# Mutating a minibinder against a lysozyme

The target is a lysozyme from a Nitrospinota bacterium.

Target sequence: MVKVLVLPDEKFPNGITKEEALRFLAQDIKIAETAIQRKVKVGLVQHQFDALTSLVFNIGGGAFGDSTLLRLLNRGEYNKAANEFLAWDKVQVKKGVWITSDVLVKRRRIERDLFLNGNYE

Starting binder sequence: SKVMIIILYIMKILEYSKDKKDIDEAKELIKSLIKKYGKKTKKFLKNLVESYNENQGKDDKELNDLVSKIN

Predicted starting complex, target first:
């Protein structure tokens, strides 16, 4: 999955300031958090929420909404849902062509461990 | 958590910006995070340094050294 939802004019059309960049980041994080709050129907503790926020910020709310991860999570199958983090390990190198990204593989494993075990370390 | 927000910010910069000023700023932020939060977020910080190296197309010795010193 290509990592990030891009708003049309946020790619710095005018030489965006640091303050504006931080505001866009806060907006993008809030969009991810809102998607989790709206779509997840079961209880989450903070480390689970943080892990999901990291994932959803990367893959987007649409992909999350359609994911097997979300379906399993809403059935209360937390451990099975955690394993679905690992499915999101690809980048699009051209239209319709996806390859595995080593950086994403490692990121998904870290996020899964955070979700399951609260391991921020 | 605040540190996770900052990590996500840096990852977004590395994904979207090719401006040398932004990349240099990202490196300075990574160094600060390692010093302040290295033990608490070691795996995420290591992954962040790997993302920086991929963006640059080569290993950054300073960042690799800093992250290797986290217990």
């Amino acid at each position: 999955m290509v990592k990030v939802l891009v708003l049309p004019d946020e790619k710095f059309p005018n030489g965006i300031t640091k303050e504006e960049a931080l505001r866009f980041l806060a907006q993008d994080i809030k969009i991810a958090e809102t998607a989790i709050q709206r779509k997840v129907k079961v209880g989450l503790v903070q480390h689970q929420f943080d892990a999901l926020t990291s994932l959803v910020f990367n893959i987007g709310g649409g992909a999350f909404g359609d994911s097997t991860l979300l379906r399993l999570l809403n059935r209360g199958e937390y451990n099975k849902a955690a394993n679905e983090f690992l499915a999101w390990d690809k980048v699009q190198v051209k239209k319709g062509v996806w390859i595995t990204s080593d950086v994403l593989v490692k990121r998904r494993r870290i996020e899964r461990d955070l979700f399951l075990n609260g391991n921020y370390e | 958590s605040k540190v996770m927000i900052i990590i996500l910010y840096i990852m977004k910069i590395l994904e979207y910006s090719k401006d040398k000023k932004d990349i240099d700023e990202a490196k300075e932020l990574i160094k600060s995070l390692i010093k302040k939060y290295g033990k608490k977020t070691k795996k995420f910080l290591k992954n962040l340094v790997e993302s920086y190296n991929e963006n640059q197309g080569k290993d950054d010795k300073e960042l690799n050294d800093l992250v290797s010193k986290i217990n």

Every structure and binding outcome here comes from computational prediction, and none has been measured in an experiment.

## The binder's third and first helices

Design 1 changes lysine 40 to tryptophan and phenylalanine 44 to serine, both in the binder's third helix. The parent sequence, meaning the best design so far, is at present the starting binder. It has no reliable placement on the target, so neither residue has known partners. Do these mutations improve, impair or maintain binding?

Prediction: They likely impair it. The placement stays uncertain, leaving no contacts to explain the decline.

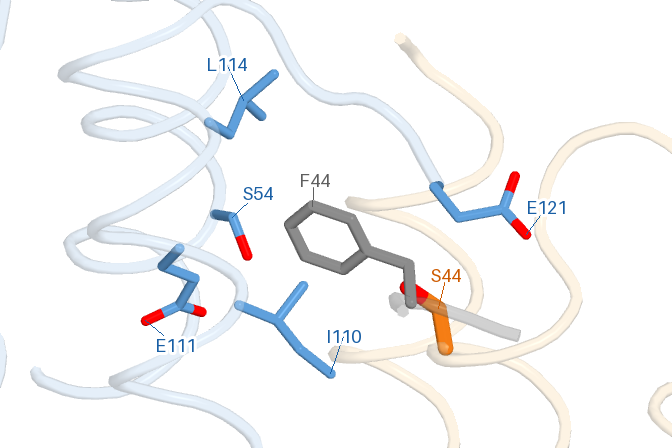
Phenylalanine 44 to serine near target Ile110, Glu111 and Leu114, with the old side chain gray, the new one orange and target residues blue. The close-ups each come from a single predicted structure, whose polar contacts are dashed; a bond that most other predictions lack is treated as absent in the text.

Design 2 changes tyrosine 16 to lysine in the first helix and lysine 43 to phenylalanine in the third, again with no established contacts to lose. Would you expect a stronger or weaker binder?

Prediction: Weaker. Removing an aromatic ring from one helix and adding one to the other leaves the complex unresolved and the cause unclear.

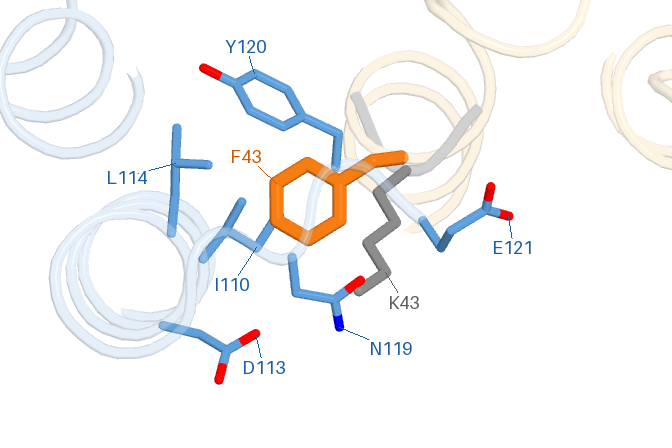
Lysine 43 to phenylalanine near target Ile110, Tyr120 and Glu121, with the old binder laid onto the new pose.

Design 3 changes isoleucine 5 to valine and leucine 8 to isoleucine, first-helix residues with no assigned partners. Where does it stand relative to the parent sequence?

Prediction: Behind it. Both mutations preserve hydrophobic character, but no dependable docking emerges to show what goes amiss.

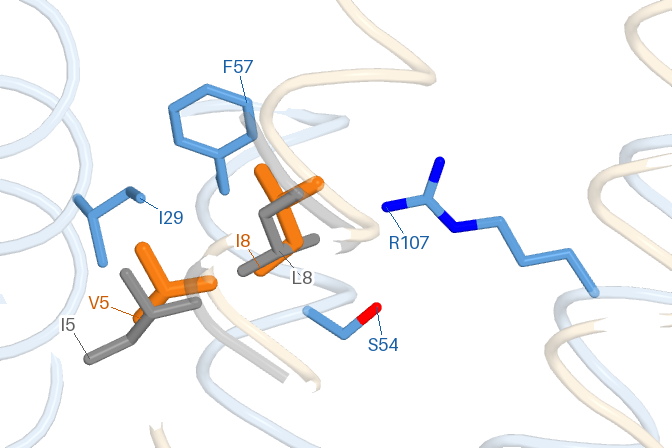
Leucine 8 to isoleucine and isoleucine 5 to valine, with target Ile29, Ser54 and Phe57.

Design 4 pairs isoleucine 5 to valine with glutamate 54 to methionine in the third helix. Neither old residue has a trustworthy contact. What is the consequence for binding?

Prediction: Binding becomes weaker, and the binder still finds no definite site. Both designs with binder Val5 fall behind, although neither tests it alone.

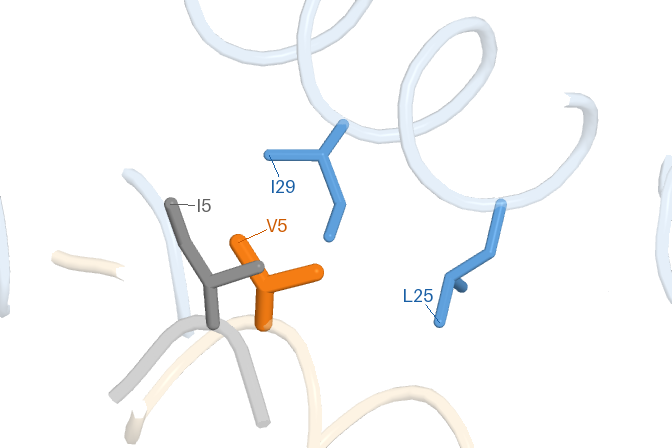
Isoleucine 5 to valine beside target Leu25 and Ile29.

Design 5 changes threonine 41 to valine and lysine 43 to serine, third-helix residues whose partners are likewise undetermined. What does this do to binding?

Prediction: It strengthens binding, and the binder settles into a definite position. Its Val41 rests against target Tyr120. Its Ser43 touches target Ile110 and hydrogen-bonds to the backbone of target Glu121 through both main chain and side chain.

A small polar residue plausibly lets the helix approach the end of the target's chain more closely than lysine or phenylalanine would, while valine offers the tyrosine a nonpolar surface. Credit belongs to the pair, and both mutations enter the parent sequence.

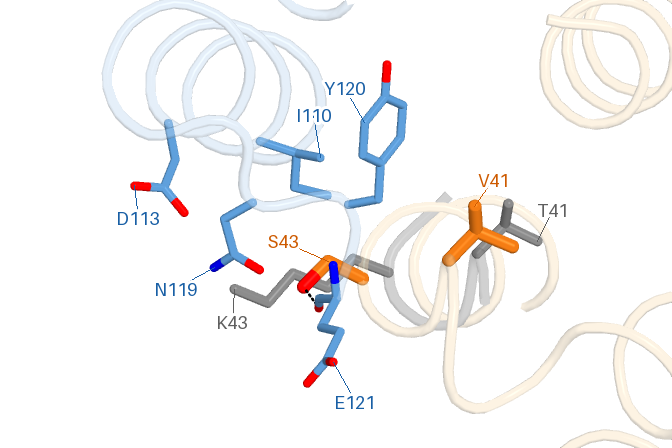
Lysine 43 to serine and threonine 41 to valine, with target Ile110, Tyr120 and Glu121.

## Around target Arg107 and Ile110

Design 6 changes leucine 29 to glutamate and phenylalanine 44 to isoleucine. Binder Leu29, in the second helix, has no lasting target contact, while Phe44 lies against target Ile110, Glu111 and Leu114. Which way does binding move?

Prediction: Sharply downward, and the defined placement is lost. Isoleucine may cover this largely hydrophobic patch less well than a broad ring. Putting a charge in place of leucine could also unsettle the binder's fold.

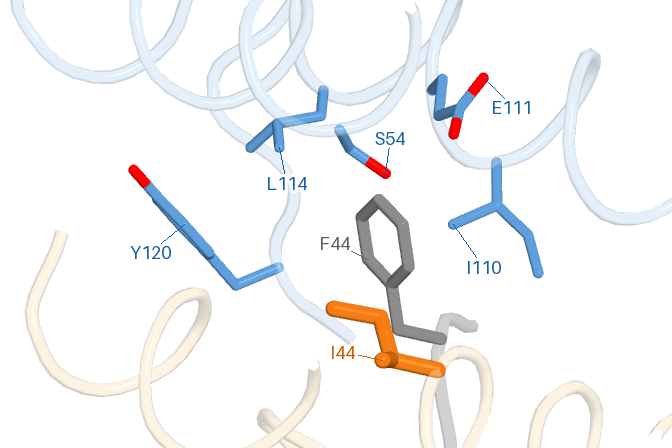
Phenylalanine 44 to isoleucine in design 6, facing target Ile110, Glu111 and Leu114.

Design 7 changes asparagine 47 to tyrosine and glutamate 54 to arginine. Binder Asn47, in the third helix, hydrogen-bonds to the backbone of target Val103 and nestles against target Arg107 and Ile110. Binder Glu54 only grazes that valine. Is binding improved, impaired or maintained?

Prediction: Likely impaired, with no credible docking left. Tyrosine may be unable to reproduce the short amide's backbone bond, though the arginine could share responsibility.

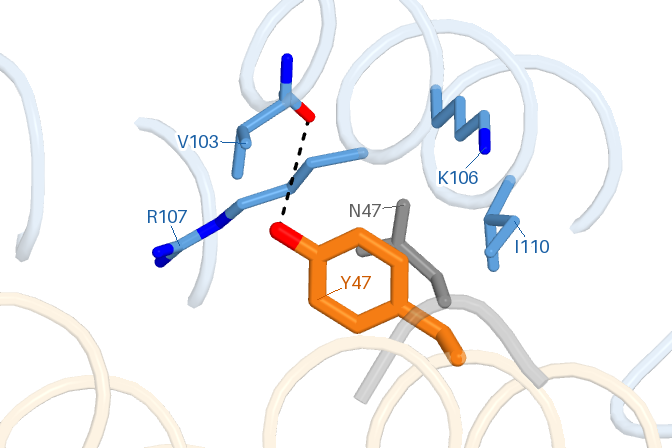
Asparagine 47 to tyrosine among target Val103, Lys106, Arg107 and Ile110.

Design 8 combines isoleucine 13 to lysine with phenylalanine 44 to isoleucine. Binder Ile13, in the first helix, makes no consistent target contact, and Phe44 covers target Ile110, Glu111 and Leu114. Would you call the result stronger or weaker?

Prediction: Weaker, and the placement again becomes uncertain. A second setback with binder Ile44 suggests that the ring matters, although both designs also put a charge in place of a hydrophobic residue elsewhere.

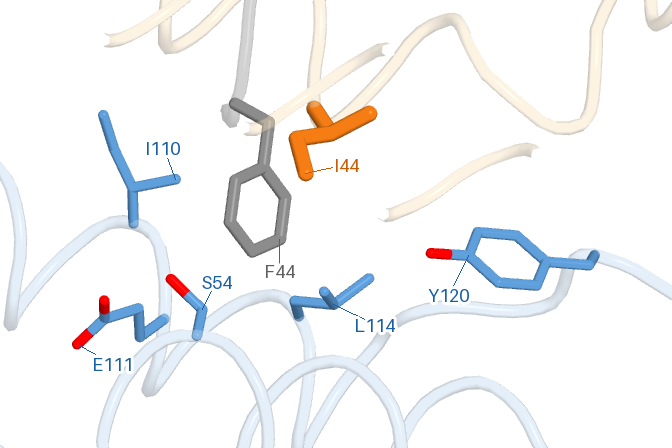
Phenylalanine 44 to isoleucine in design 8, with target Ser54, Ile110 and Leu114.

Design 9 changes glutamate 15 to aspartate and lysine 39 to methionine. From the first helix, binder Glu15 forms a salt bridge with target Arg107. From the third, Lys39 leans on target Glu121. Where does this design stand against the parent sequence?

Prediction: Behind it, without a dependable position on the target. Aspartate keeps the charge but may lack the reach for the salt bridge, and methionine removes a positive charge beside an acidic residue. Either could account for the decline.

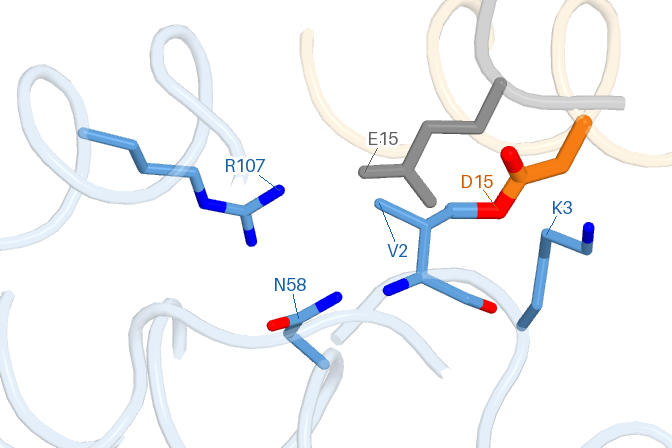
Glutamate 15 to aspartate, with target Lys3, Asn58 and Arg107.

## The first helix and the target's Ser101 to Lys106 stretch

Design 10 changes methionine 11 to tyrosine and glutamate 54 to lysine. Binder Met11, in the first helix, lies against target Arg107, while Glu54 just brushes target Val103. What follows for binding?

Prediction: Binding becomes much stronger. Binder Tyr11 keeps the contact with target Arg107, Lys54 hydrogen-bonds to target Ser101, and the unchanged Glu50 gains close contact with target Lys106.

An aromatic face suits arginine's flat, charged group, and lysine can donate a hydrogen bond to serine. Either may help, but their shares cannot be separated, and design 7 cautions against assuming that any positive residue at position 54 will do. Both mutations are carried forward.

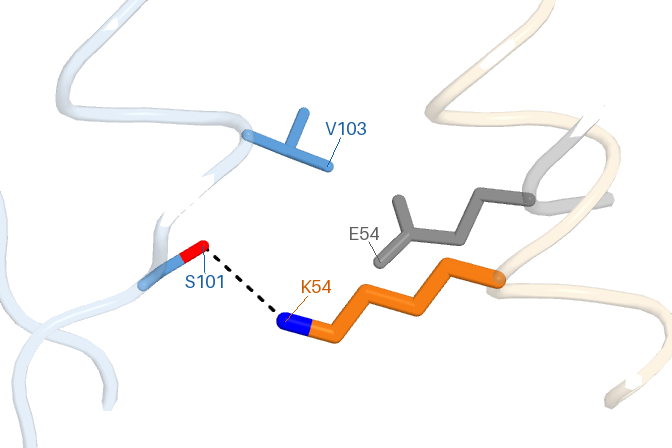
Glutamate 54 to lysine beside target Ser101 and Val103.

Design 11 changes methionine 4 to asparagine and lysine 21 to arginine. Binder Met4, early in the first helix, touches target Tyr120, whereas Lys21 in the second helix has no regular partner. What do these mutations do to binding?

Prediction: They weaken it greatly, and the complex loses definition. The likelier cause is exchanging a long, nonpolar contact residue for a short, polar one, since the other mutation preserves a charge with no steady role at the interface.

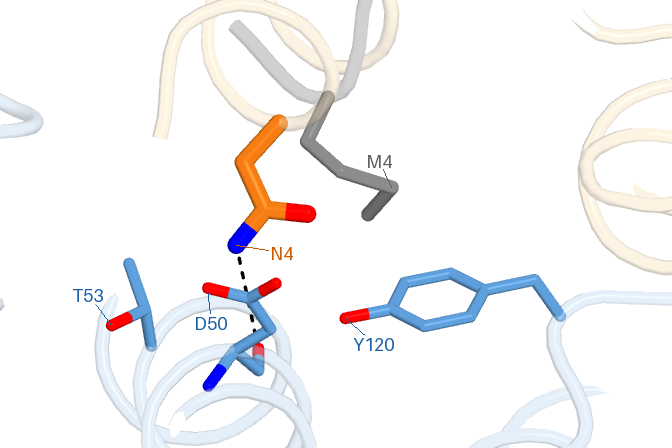
Methionine 4 to asparagine near target Asp50, Thr53 and Tyr120.

Design 12 changes tyrosine 9 to phenylalanine and asparagine 47 to leucine. Binder Tyr9, in the first helix, meets target Leu25. Binder Asn47 bonds to the backbone of target Val103 and touches target Arg107 and Ile110. In which direction does binding change?

Prediction: Steeply downward. The binder shifts, so that its Phe9 reaches target Leu22 and Leu25, and its Leu47 lies against target Lys106, Arg107 and Ile110. Binder Ser1 gains a hydrogen bond to target Asp50, and binder Lys12 gains contact with target Leu25 and a salt bridge to target Asp28.

Leucine, however, cannot make asparagine's side-chain hydrogen bond. That loss may outweigh the new contacts, though removing the tyrosine hydroxyl could also contribute.

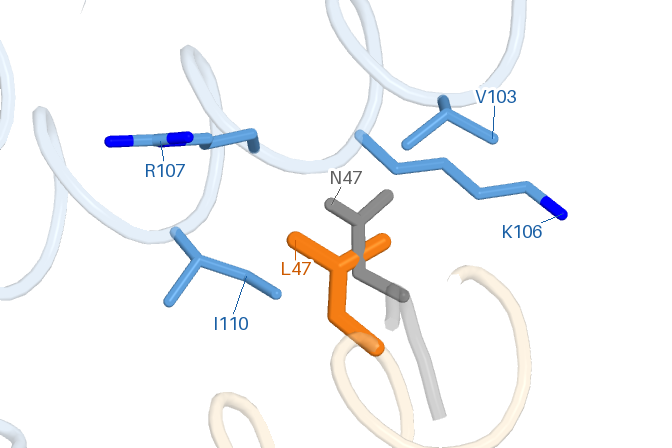
Asparagine 47 to leucine among target Val103, Lys106, Arg107 and Ile110.

Design 13 changes isoleucine 13 to threonine and glutamate 50 to lysine. Binder Ile13 has no steady partner on the target. Binder Glu50, in the third helix, rests on target Val103 and Lys106 and forms a salt bridge with that lysine. Does binding improve, suffer or hold?

Prediction: It likely suffers. Binder Thr13 makes no lasting contact, while Lys50 pairs with target Asp102 but sits near the positive target Lys106. The binder moves, its Ser1 and Met4 engaging target Asp50 as Met4 leaves target Tyr120. Repulsion from the target lysine may cost more than the new salt bridge returns.

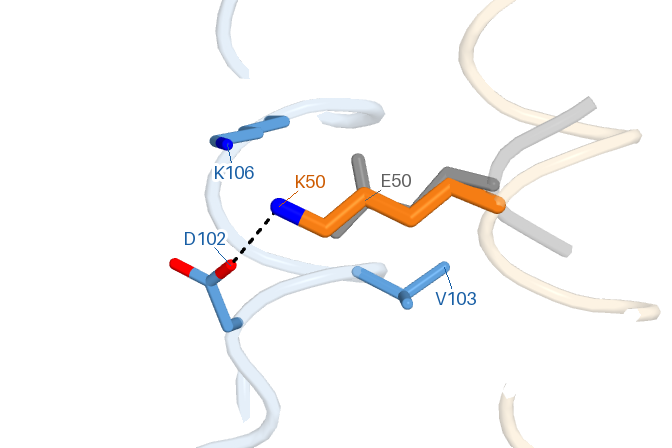
Glutamate 50 to lysine near target Asp102, Val103 and Lys106.

Design 14 changes lysine 42 to methionine and asparagine 47 to serine. Binder Lys42, in the third helix, contacts target Glu121, and Asn47 holds the backbone of target Val103 while touching target Arg107 and Ile110. Is this a stronger or weaker binder?

Prediction: Far weaker, with no reliable placement. Serine is polar but may be too short to make the same bond, and methionine gives up a charge that complements glutamate. Tyrosine, leucine and serine at position 47 all accompany predicted losses, which points to a need for asparagine's particular geometry, although each comes with another mutation.

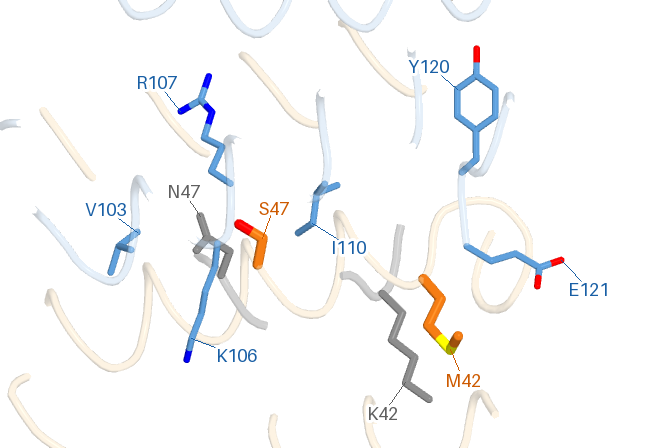
Asparagine 47 to serine and lysine 42 to methionine, with target Val103, Arg107, Ile110 and Glu121.

## The binder's loops and helical faces

Design 15 changes lysine 12 to tyrosine and aspartate 19 to serine. Binder Lys12, in the first helix, lies along target Phe57. Binder Asp19 sits in a loop near the like-charged target Glu10. How does the design compare with the parent sequence?

Prediction: It falls behind. The binder shifts, its Tyr12 still touching target Phe57 and its Ser19 making no persistent contact. Pairing aromatic rings and removing a repulsion both sound helpful, so these contacts do not explain the result.

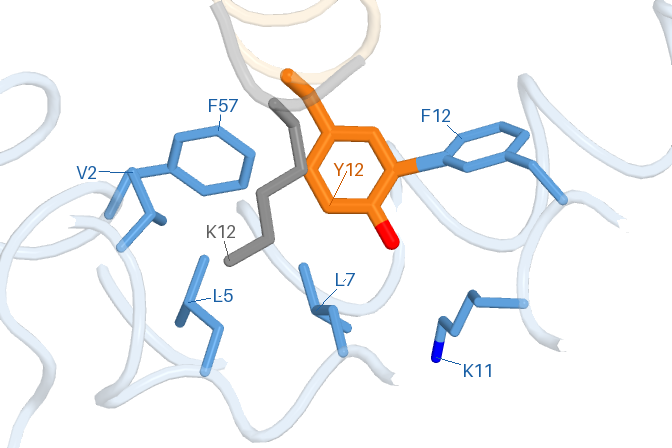
Lysine 12 to tyrosine, with target Leu5, Leu7, Phe12 and Phe57.

Design 16 changes leucine 48 to isoleucine in the third helix and aspartate 59 to proline in a loop. Neither old residue is in steady contact with the target. What consequence do you expect for binding?

Prediction: Binding becomes stronger, although neither new residue engages the target. The binder repositions so that its Ser1 hydrogen-bonds to target Asp50 and its Met4 moves from target Tyr120 to that same aspartate.

Similar contacts appear in design 13, so they cannot be the whole explanation. Proline may stiffen the loop, or isoleucine may adjust the binder's internal packing. Both mutations join the parent sequence.

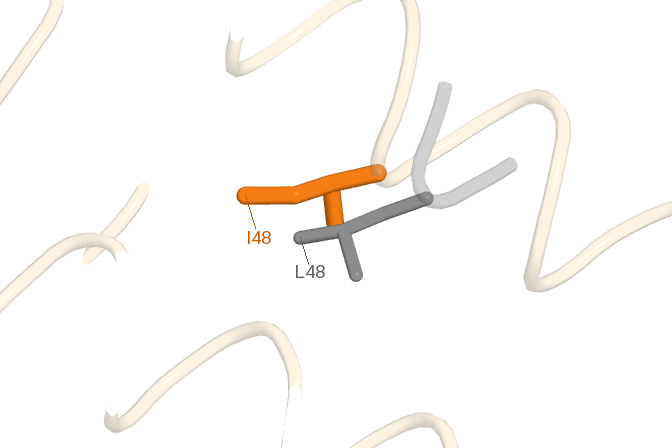
Leucine 48 to isoleucine, with no target residue close enough to be drawn.

Design 17 changes aspartate 22 to glycine and glutamate 50 to arginine. Binder Asp22, in the second helix, has no lasting target contact, while Glu50 touches target Val103 and is salt-bridged to target Lys106. What happens to binding?

Prediction: It weakens. Binder Arg50 keeps touching both residues and bridges to target Asp102, but brings a positive charge close to target Lys106. As the binder shifts, its Val3 meets target Tyr120 and its Met4 meets target Ser54.

The echo of design 13 suggests that position 50 prefers an acid. Binder Gly22 remains without a partner and may also loosen its helix.

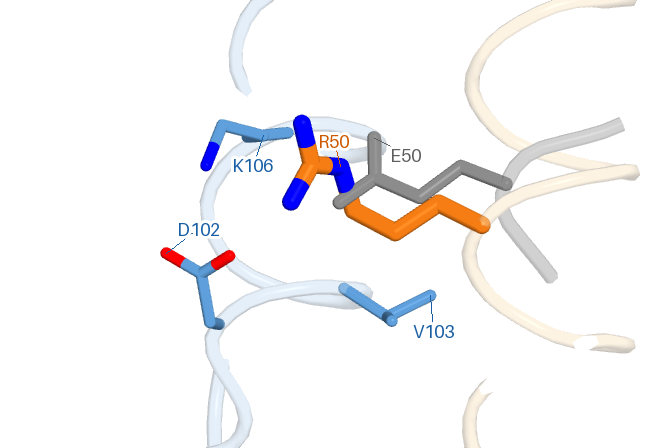
Glutamate 50 to arginine near target Asp102, Val103 and Lys106.

Design 18 changes lysine 40 to glutamate and phenylalanine 44 to proline. Binder Lys40 lightly skims target Tyr120 and Glu121, and Phe44 sits against target Ile110, Glu111 and Leu114. Which way does binding go?

Prediction: Far downward, and the docking becomes uncertain. Proline removes the ring, as isoleucine does, and probably disrupts the helix too. The new glutamate may also be repelled by target Glu121.

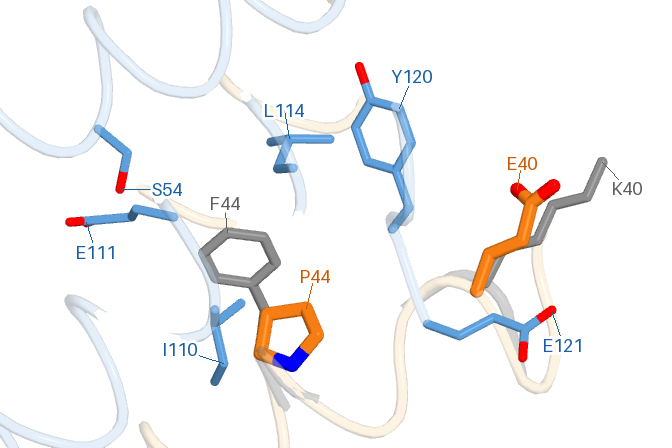
Phenylalanine 44 to proline and lysine 40 to glutamate near target Ile110, Leu114 and Glu121, with the variant laid onto the earlier design's pose.

## The whole interface

The best overall is design 16, predicted to bind far better than the starting sequence and with a confidently modelled interface. It carries threonine 41 to valine, lysine 43 to serine, methionine 11 to tyrosine, glutamate 54 to lysine, leucine 48 to isoleucine and aspartate 59 to proline.

Final binder sequence: SKVMIIILYIYKILEYSKDKKDIDEAKELIKSLIKKYGKKVKSFLKNIVESYNKNQGKPDKELNDLVSKIN

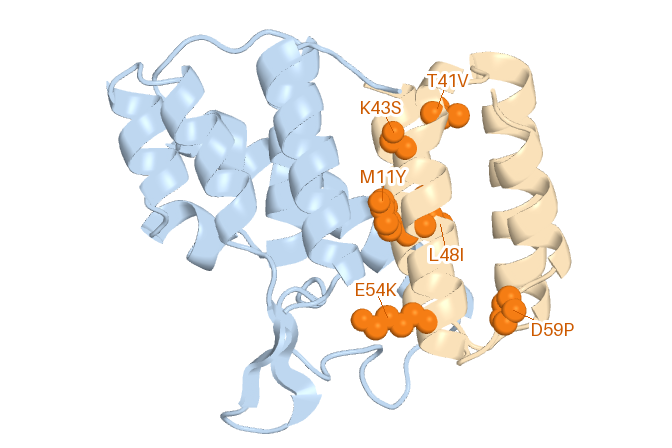
The final complex, with the target pale blue, the binder pale orange and side chains that differ from the start shown as orange spheres.

The predictions favor a binder that presents two helices, though the mutations always come in pairs and each preference is an inference. On the first, nonpolar Ile5 and Leu8 meet target Ile29, with Leu8 also covering target Thr53, Ser54 and Phe57. Binder Tyr9 meets target Leu22, Tyr11 offers its ring to target Arg107, and the long side chain of Lys12 spans target Leu25 and Phe57. At the binder's tip, polar Ser1 and flexible Met4 engage target Asp50.

On the third helix, the predictions favor a small hydroxyl at position 43 for the backbone of target Glu121, with lysine 39 beside that acidic residue. They favor phenylalanine at 44 against target Ile110 and Leu114, asparagine at 47 for the backbone of target Val103, and glutamate at 50 opposite target Lys106. Binder Ser51 adds contact with target Val103. Binder Val41 and Lys54 arrive with predicted gains, but their early contacts are not among those of the final model.

The predictions disfavor losing the ring at binder position 44, replacing asparagine 47, putting a positive charge at 50, making position 4 short and polar, or removing positive charges near target Glu121.